Student: The target is the HicB-like antitoxin of toxin-antitoxin system domain-containing protein from Companilactobacillus mishanensis.
Target sequence: MKAVYPVTMIKCDRDYSPYYINIPDFDFSFHAENIVDAMETARQNICKRIMKLNREGKVIPKSNSIIPTTYQSDIITLIDIDTDKYLNLPEKKRFKVMF
Starting minibinder sequence: SESFEGLPEELRRHIPRMRRFAREFKRARSEEEQEDVVERYLMPILKAAEEPDMELVVEVPDPLAPGMYVRVILTKFDGSVSYPLELIPEEELQ

The predicted pose of the binder on its target:
Amino acid sequence: MKAVYPVTMIKCDRDYSPYYINIPDFDFSFHAENIVDAMETARQNICKRIMKLNREGKVIPKSNSIIPTTYQSDIITLIDIDTDKYLNLPEKKRFKVMF
Amino acid sequence: SESFEGLPEELRRHIPRMRRFAREFKRARSEEEQEDVVERYLMPILKAAEEPDMELVVEVPDPLAPGMYVRVILTKFDGSVSYPLELIPEEELQ
């Protein structure tokens, strides 16, 4: 499945992850170190969420190329995704800590 | 109760700092303060690690929402780290 979604970014005063990213169509936010990683992280998280919605039989947000004009953001961009390309990514080593 | 099962030696040396993270996180009074605690205590651990591609998941009780946990997913990709915060009911912990 191929789609586009708007992504907004605000630059914050932080040492390691100065970018705060919001993906309105998925009600999802995260922090990132730089714009390139923010874009790739957004792409991966959108794909993960689309696949979860599909497994649950829920409505997937339609592809959206409308850039919101009411957001107070330093950067606004469209992110293209392809869920088929996401399925073939190598797995990362994952470690878990619980408190 | 705490769990550090399966951590590599590279991360195990930082357990004292992870415990300090949990203490400070439980004292946070806003989501912004929670994010500041993650930035101060967890980000340096991931940035210092030699492994360029890894994911560290930290689950901690949410002081702002009783009965909920916050799942902090620190993803290191090509040496850069990003994290979302997710809310998880206690009964859905794995």

Tutor: The structures and binding outcomes reported here are computational predictions from a model, not experimental measurements.

Student: The first mutant carries two mutations, alanine 22 to valine on the binder's first helix and glutamate 59 to tyrosine on its first strand. How does it fare?

Tutor: It ranks worse than the start, which stays the running best. In the start, Ala22 rests against the target's Phe99. Glu59 pairs with the target's Lys96 through a salt bridge, while its backbone hydrogen-bonds with the backbones of Val97 and Phe99. The model finds no reliable arrangement for the mutant, so there are no new contacts to compare. Tyrosine is much bulkier than glutamate, which may contribute, but the two mutations can't be separated here.

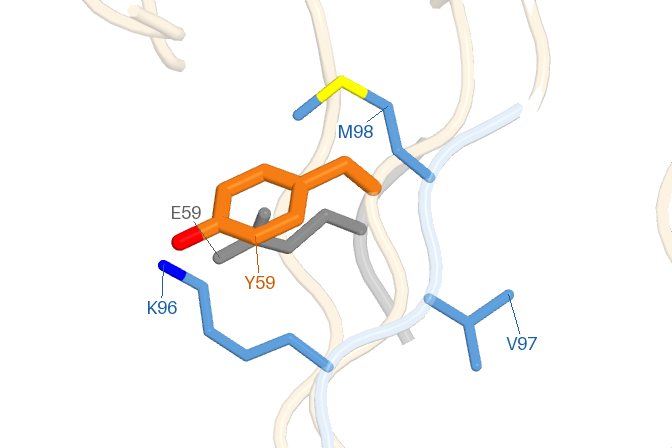
Glutamate 59 to tyrosine, with the old side chain in gray, the new one in orange and the target's Lys96, Val97 and Met98 in blue. In every panel, a dashed line is a polar contact in that particular model; the text follows the consensus of the predictions, so the two can differ.

Student: Next is lysine 76 to arginine, on the binder's second strand. Both side chains are positively charged. What happens?

Tutor: The mutation is predicted to be damaging, so the start is kept. Lys76 sits at the margin of the interface, only just within reach of the target's Lys92. With arginine there, the model no longer settles on a dependable pose. The charge is unchanged and the original contact is slight, so the contacts don't explain this result.

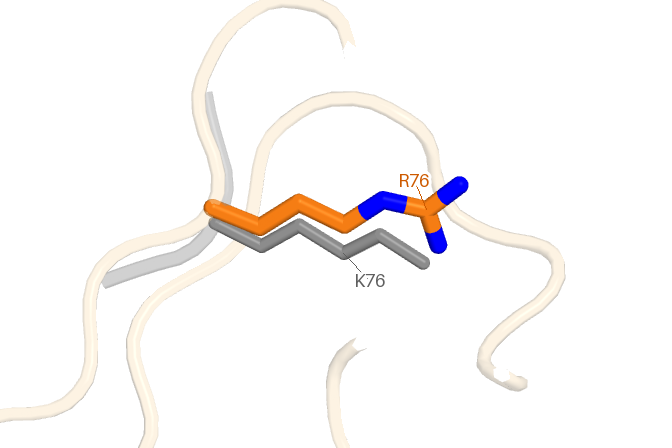
Lysine 76 to arginine, with no target residue close enough to be drawn.

Student: The third mutant changes glutamate 55 to tryptophan, on the first strand. What is the prediction?

Tutor: It is expected to hurt, and the start remains the running best. Glu55 does two jobs: its side chain lies along the target's Arg94 and forms a salt bridge with it, and its backbone hydrogen-bonds with the backbones of Lys93 and Phe95. The tryptophan version gets no trustworthy pose. A likely reason is that tryptophan, being neutral, can't replace the acid's attraction to Arg94.

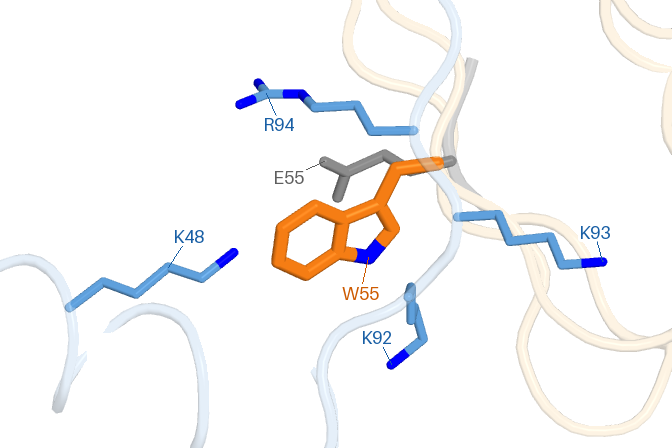
Glutamate 55 to tryptophan, laid onto the earlier design's pose, with the target's Lys48, Lys92, Lys93 and Arg94.

Student: What about a mutant with glutamate 2 to glycine, in the loop near the start of the chain, together with glutamate 55 to lysine?

Tutor: The pair is computed to be unfavorable, and the start is kept again. Glu2 lies against the target's Phe99, a contact that glycine, with no side chain, is poorly equipped to make. At 55, the salt bridge partner of Arg94 becomes a positive residue facing Lys93 and Arg94, so repulsion is a reasonable inference. The model can't place this mutant with confidence, and the share owed to each mutation stays unknown.

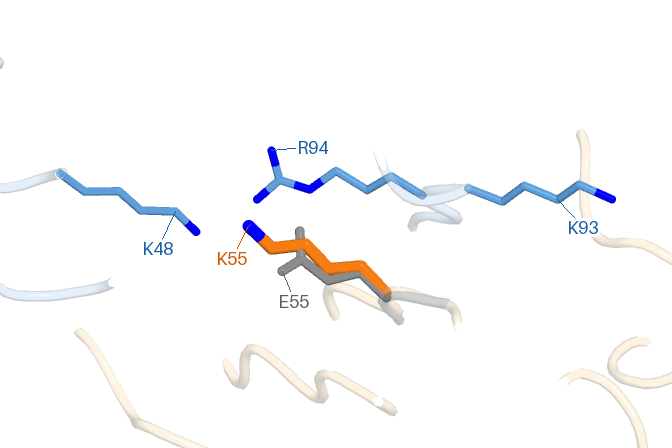
Glutamate 55 to lysine, laid onto the earlier design's pose, with the target's Lys48, Lys93 and Arg94.

Student: Now position 55 again, this time glutamate to alanine and nothing else. Does the smaller residue fit?

Tutor: This mutant also ranks worse than the start. Here the model does give a usable pose, which makes the comparison instructive. Ala55 keeps the backbone hydrogen bonds with Lys93 and Phe95 and still touches Arg94, but the salt bridge is gone. The binder also shifts: Asp36 loses its salt bridge with the target's Arg14, and Glu39 loses its contact with Arg14 and its hydrogen bond to the backbone of Tyr16. The missing charge at 55 probably matters, since the strand pairing survives without it.

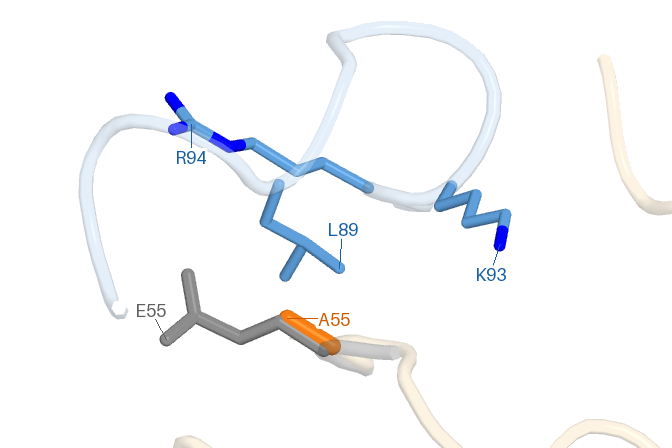
Glutamate 55 to alanine, with the old binder laid onto the new pose and the target's Leu89, Lys93 and Arg94.

Student: The next mutation is aspartate 36 to serine, on the second helix. How does that one come out?

Tutor: It is predicted to be damaging, and the start holds its place. Asp36 forms a salt bridge with the target's Arg14. Serine is polar but uncharged, so it can't do the same, and that loss is the likeliest cause. The model offers no firm pose for the serine version.

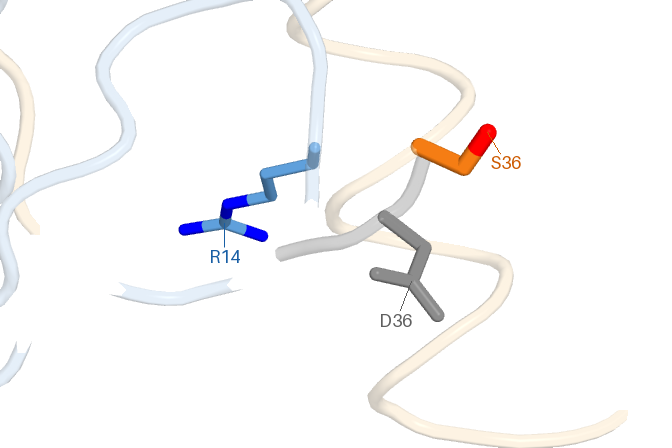
Aspartate 36 to serine, with the target's Arg14.

Student: Then leucine 56 to histidine, on the first strand, right beside Glu55. What does the model say?

Tutor: It ranks far worse than the start, which is kept. Leu56 rests its greasy side chain on the target's Phe95. Histidine is more polar, so it is probably a poorer partner for that hydrophobic surface. No reliable pose emerges for this mutant, so its actual contacts remain unknown.

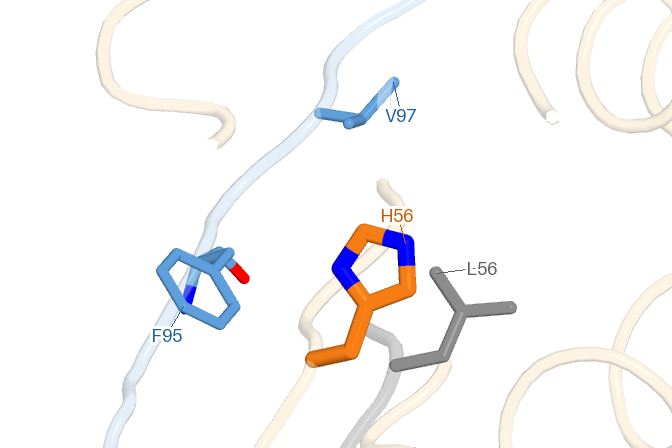
Leucine 56 to histidine, with the target's Phe95 and Val97.

Student: The next mutant combines glutamate 39 to aspartate, on the second helix, with tyrosine 83 to tryptophan, on the third strand. Where does it land?

Tutor: It is predicted to be strongly advantageous and becomes the running best, so both mutations are carried forward. Asp39 keeps everything Glu39 has: contact with the target's Arg14 and Tyr16, and side-chain hydrogen bonds to Ser17 and to the backbones of Asp15, Tyr16 and Ser17. Trp83 keeps Tyr83's backbone pairing with His31 and its contact with that residue, then adds contact with Ser17 and a hydrogen bond to it. Nearby, Met43 now reaches Ser17 and Glu33. The salt bridge between the binder's Glu51 and Lys93 is lost. The larger aromatic side chain may account for the extra reach, but the mutations come together, so neither can claim the gain.

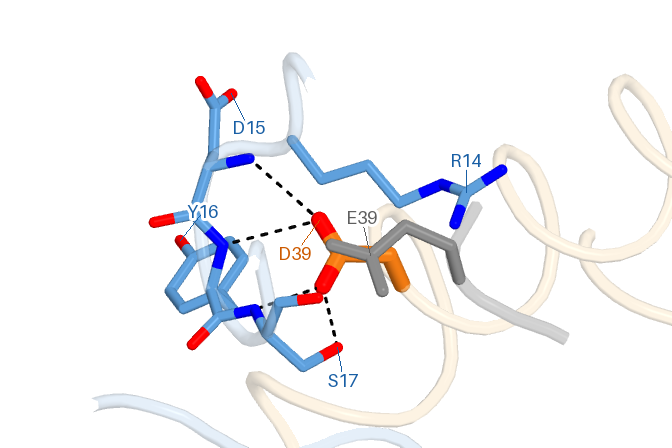
Glutamate 39 to aspartate, with the target's Arg14, Asp15, Tyr16 and Ser17.

Student: On that new background, methionine 18 becomes phenylalanine, on the first helix. Better or worse?

Tutor: Neither: the mutation is tolerated, ranking about level with the running best, which isn't replaced. Met18 touches the target's Phe99. Phe18 does too and also reaches Val97, as does the binder's Val58. Both side chains are large and hydrophobic, which probably explains why the exchange costs little, though the added contacts bring no predicted gain.

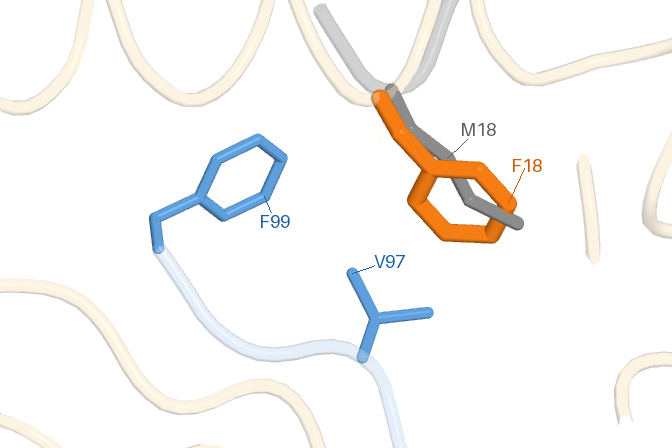
Methionine 18 to phenylalanine, with the target's Val97 and Phe99.

Student: The next mutant has glutamate 59 to aspartate and also returns tryptophan 83 to tyrosine. What is its standing?

Tutor: It ranks worse than the running best, which keeps Glu59 and Trp83. Asp59 holds on to the backbone hydrogen bonds with Val97 and Phe99 but gives up the salt bridge and contact with Lys96. Tyr83 still pairs with His31 yet loses Ser17 entirely, and Met43 lets go of Glu33. This mutant alone can't show which mutation is to blame.

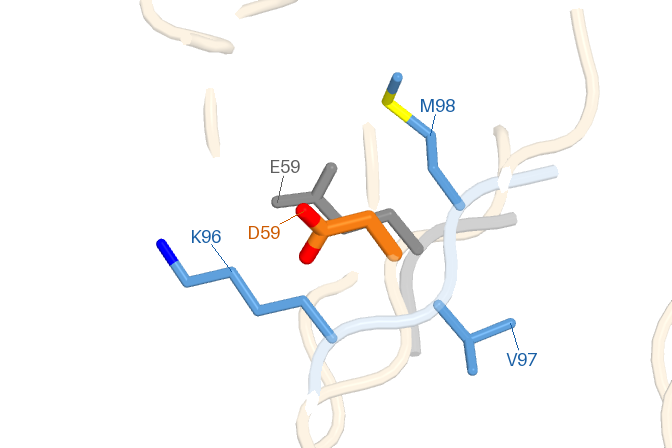
Glutamate 59 to aspartate, with the target's Lys96, Val97 and Met98.

Student: Here is glutamate 59 to aspartate alone, with Trp83 left in place. What now?

Tutor: This mutation is computed to be favorable, and it joins the running best. The contacts don't account for the gain. The backbone pairing with Val97 and Phe99 persists and Val58 gains Val97, but the salt bridge to Lys96 disappears, Val57 loses Lys96 and Val60 loses Phe99. The comparison with the previous mutant is more telling: the two differ only at 83, so with Asp59 present, tryptophan is predicted to beat tyrosine there.

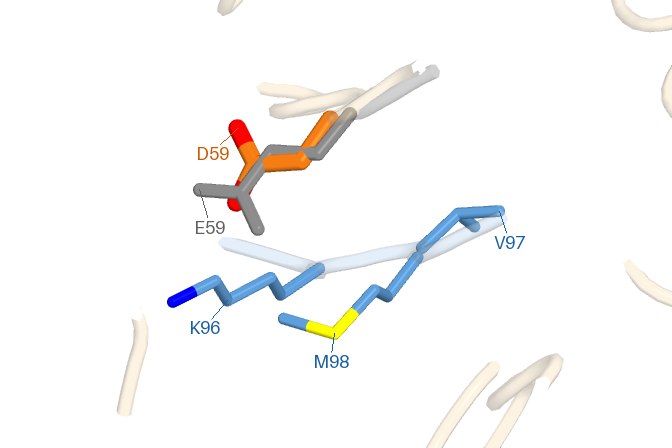
Glutamate 59 to aspartate with tryptophan 83 retained, shown with the target's Lys96, Val97 and Met98.

Student: What if threonine 75, on the second strand, becomes valine while tryptophan 83 becomes asparagine?

Tutor: The pair ranks far worse, and the running best is unchanged. Asn83 retains only a marginal touch on His31, with nothing left to Ser17. Val75 gives up Thr75's contact with Lys92 for a faint one with Gln44. Asp39 now forms a salt bridge with Arg14 but loses its hydrogen bond to the backbone of Asp15. Asparagine is small and not aromatic, so it probably can't cover what tryptophan covers, though the valine may share the blame.

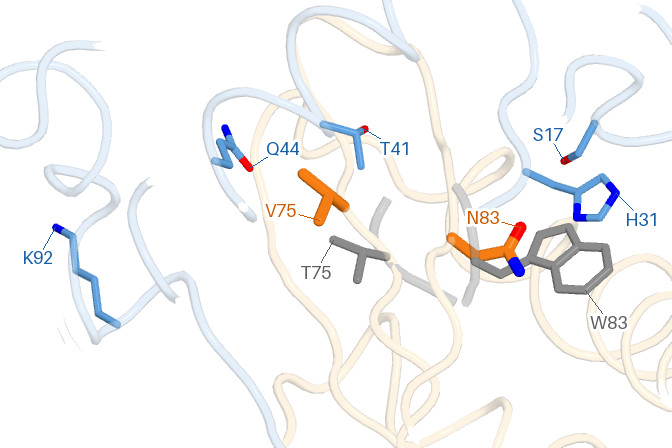
Tryptophan 83 to asparagine and threonine 75 to valine, with the target's Ser17, His31, Thr41, Gln44 and Lys92.

Student: Then alanine 22 to proline, on the first helix, comes with valine 57 to leucine, on the first strand. What is expected?

Tutor: The mutant is expected to hurt badly, so neither mutation is kept. Locally, little is lost: Pro22 still touches Phe99, and Leu57 keeps its backbone pairing with Phe95 and Val97 and its contact with Arg94, adding Lys96. The damage shows elsewhere, as Leu7 and Leu11 lose Phe95 and Met18 loses Phe99. Proline tends to disrupt helices, which could disturb these neighbors, but the leucine isn't tested separately.

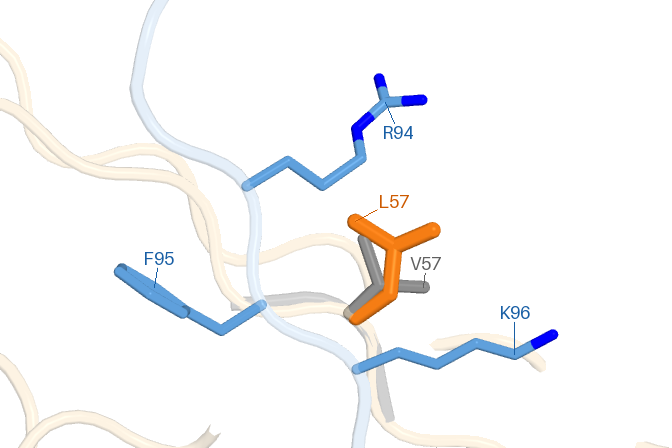
Valine 57 to leucine, with the target's Arg94, Phe95 and Lys96.

Student: Aspartate 78 to glycine is next, in a loop between strands. How does it rank?

Tutor: Far worse than the running best, which stands. Neither Asp78 nor Gly78 has a steady contact with the target. Around them, Met43 loses Glu33, and Phe77 trades Lys92 for Glu40, while Met54 gains Phe95. These modest exchanges don't explain so large a predicted drop. Glycine is more flexible, so the loop itself may suffer, but that is only a possibility.

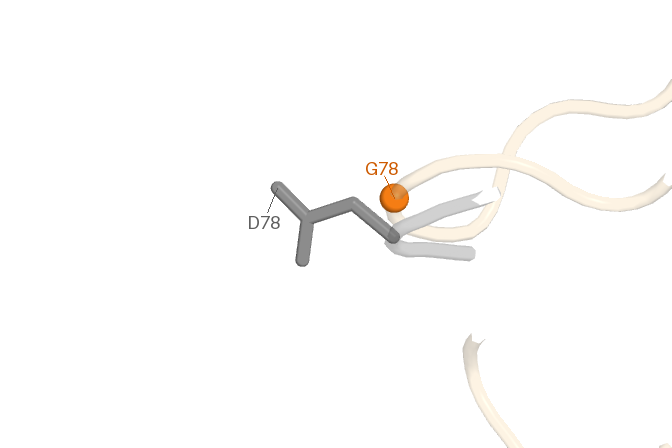
Aspartate 78 to glycine, with no target residue close enough to be drawn.

Student: Position 39 returns, now aspartate to tryptophan, on the second helix. What is the verdict?

Tutor: The mutation is predicted to be severely damaging, and Asp39 stays. Trp39 still lies against Arg14 and Tyr16, but every hydrogen bond to Ser17 and to the backbones of Asp15, Tyr16 and Ser17 vanishes. Glu35 also loses its contact and hydrogen bond with His31. Tryptophan's bulky, mostly nonpolar side chain is probably a poor substitute for a compact acid here.

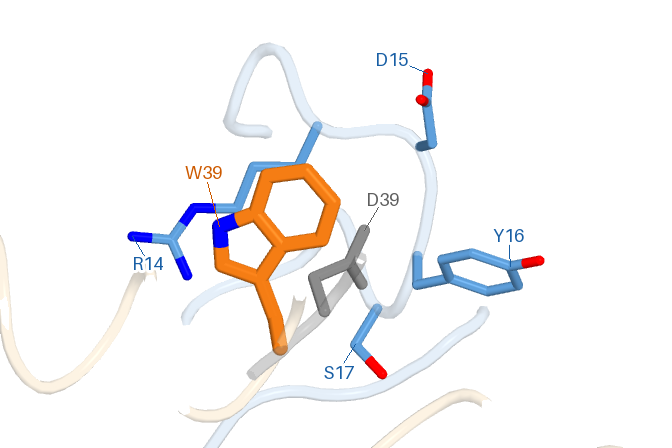
Aspartate 39 to tryptophan, with the target's Arg14, Asp15, Tyr16 and Ser17.

Student: And alanine 22 to tyrosine, on the first helix, with nothing else changed?

Tutor: It ranks worse, so Ala22 is retained. Tyr22 still contacts Phe99, but Met18 loses that same residue. Farther off, Ser82 gains a hydrogen bond to Thr41 while Ser80 loses one to Asp37. Tyrosine's bulk probably crowds the spot that Met18 shares.

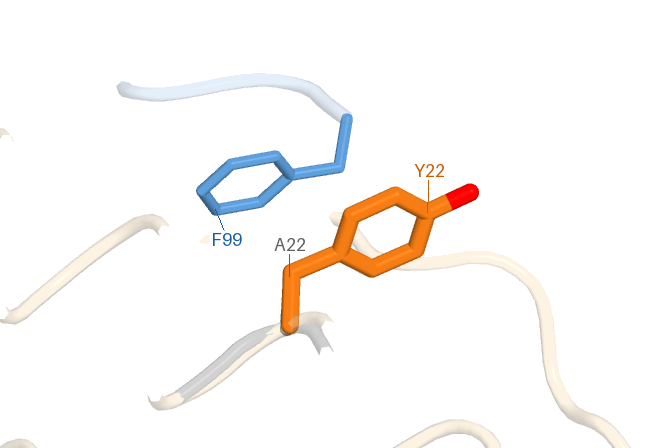
Alanine 22 to tyrosine, with the target's Phe99.

Student: Back on the first strand, glutamate 55 becomes isoleucine. Isoleucine often suits strands, so what happens?

Tutor: It is computed to be highly unfavorable, and Glu55 stays. Ile55 keeps the backbone pairing with Lys93 and Phe95 and still touches Arg94, but the salt bridge is missing. Glu51 picks up a salt bridge with Lys93, while Asp39 loses Arg14 and its hydrogen bond to the backbone of Asp15. As with alanine, the lost charge is the likely problem.

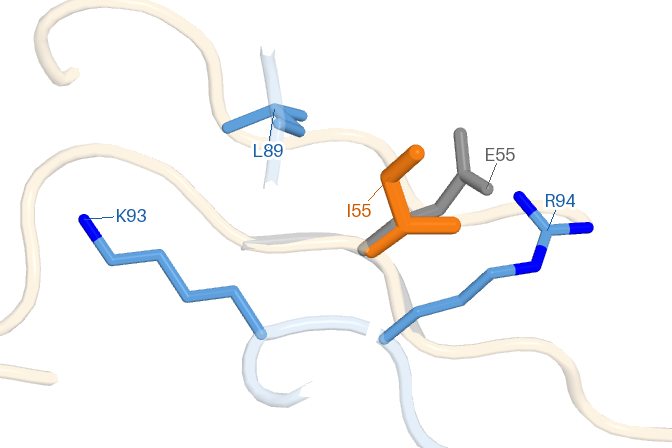
Glutamate 55 to isoleucine, with the old binder laid onto the new pose and the target's Leu89, Lys93 and Arg94.

Student: Another mutant joins glutamate 32 to phenylalanine, on the second helix, with tyrosine 69 to glutamate, on the second strand. Does it replace the running best?

Tutor: No, it ranks far worse. Glu32 hydrogen-bonds to Arg14 through its backbone, and Tyr69 sits at the fringe of Phe99. The model has no dependable pose for the mutant. Swapping an aromatic residue for a charged one near Phe99 may be unhelpful, but the two mutations can't be told apart.

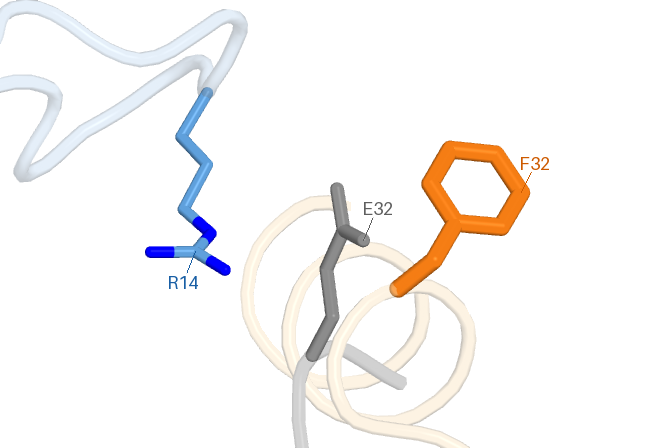
Glutamate 32 to phenylalanine, laid onto the earlier design's pose, with the target's Arg14.

Student: So which design finishes on top?

Tutor: The one with aspartate 39, tryptophan 83 and aspartate 59, which is predicted to be far better than the start.
Final minibinder sequence: SESFEGLPEELRRHIPRMRRFAREFKRARSEEEQEDVVDRYLMPILKAAEEPDMELVVDVPDPLAPGMYVRVILTKFDGSVSWPLELIPEEELQ

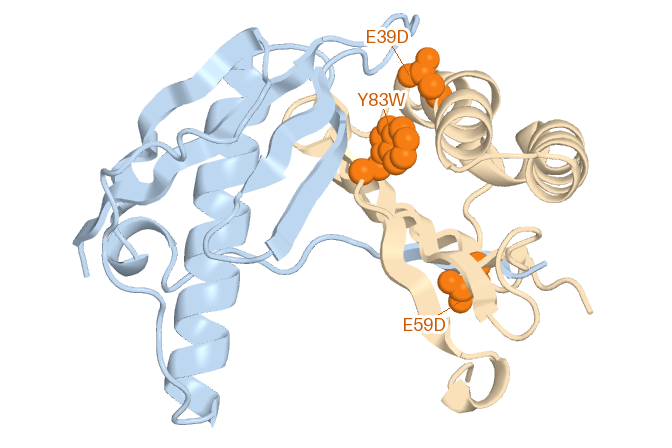
The whole final complex, with the target in pale blue, the binder in pale orange and the side chains that differ from the start as orange spheres.

Student: What, then, does this target want from a binder?

Tutor: The predictions favor acids facing its basic residues. Glu55 should stay acidic opposite Arg94, since all four replacements rank worse, although lysine is tried only alongside another mutation. Asp36 appears to serve Arg14 in the same way. Position 39 needs a compact acid for the Arg14 to Ser17 stretch; tryptophan fails there, while the benefit of aspartate over glutamate is never isolated.

At 83, they favor a large aromatic that reaches both Ser17 and His31. Tryptophan outranks tyrosine when Asp59 is present, and asparagine fares badly, though in a pair.

Against Phe95, Val97 and Phe99, the binder needs hydrophobic side chains. Leu56 shouldn't become polar, and position 18 accepts methionine or phenylalanine. Ala22 is best left small: tyrosine hurts by itself, while valine and proline fail only in combinations.

The first strand's backbone pairing with the target's residues 93 to 99 is worth preserving, but it isn't enough without the right side chains. Aspartate is preferred to glutamate at 59, for reasons the contacts don't reveal. Lys76 and Asp78 are also best left alone, a reminder that residues with little or no target contact can still matter to the prediction.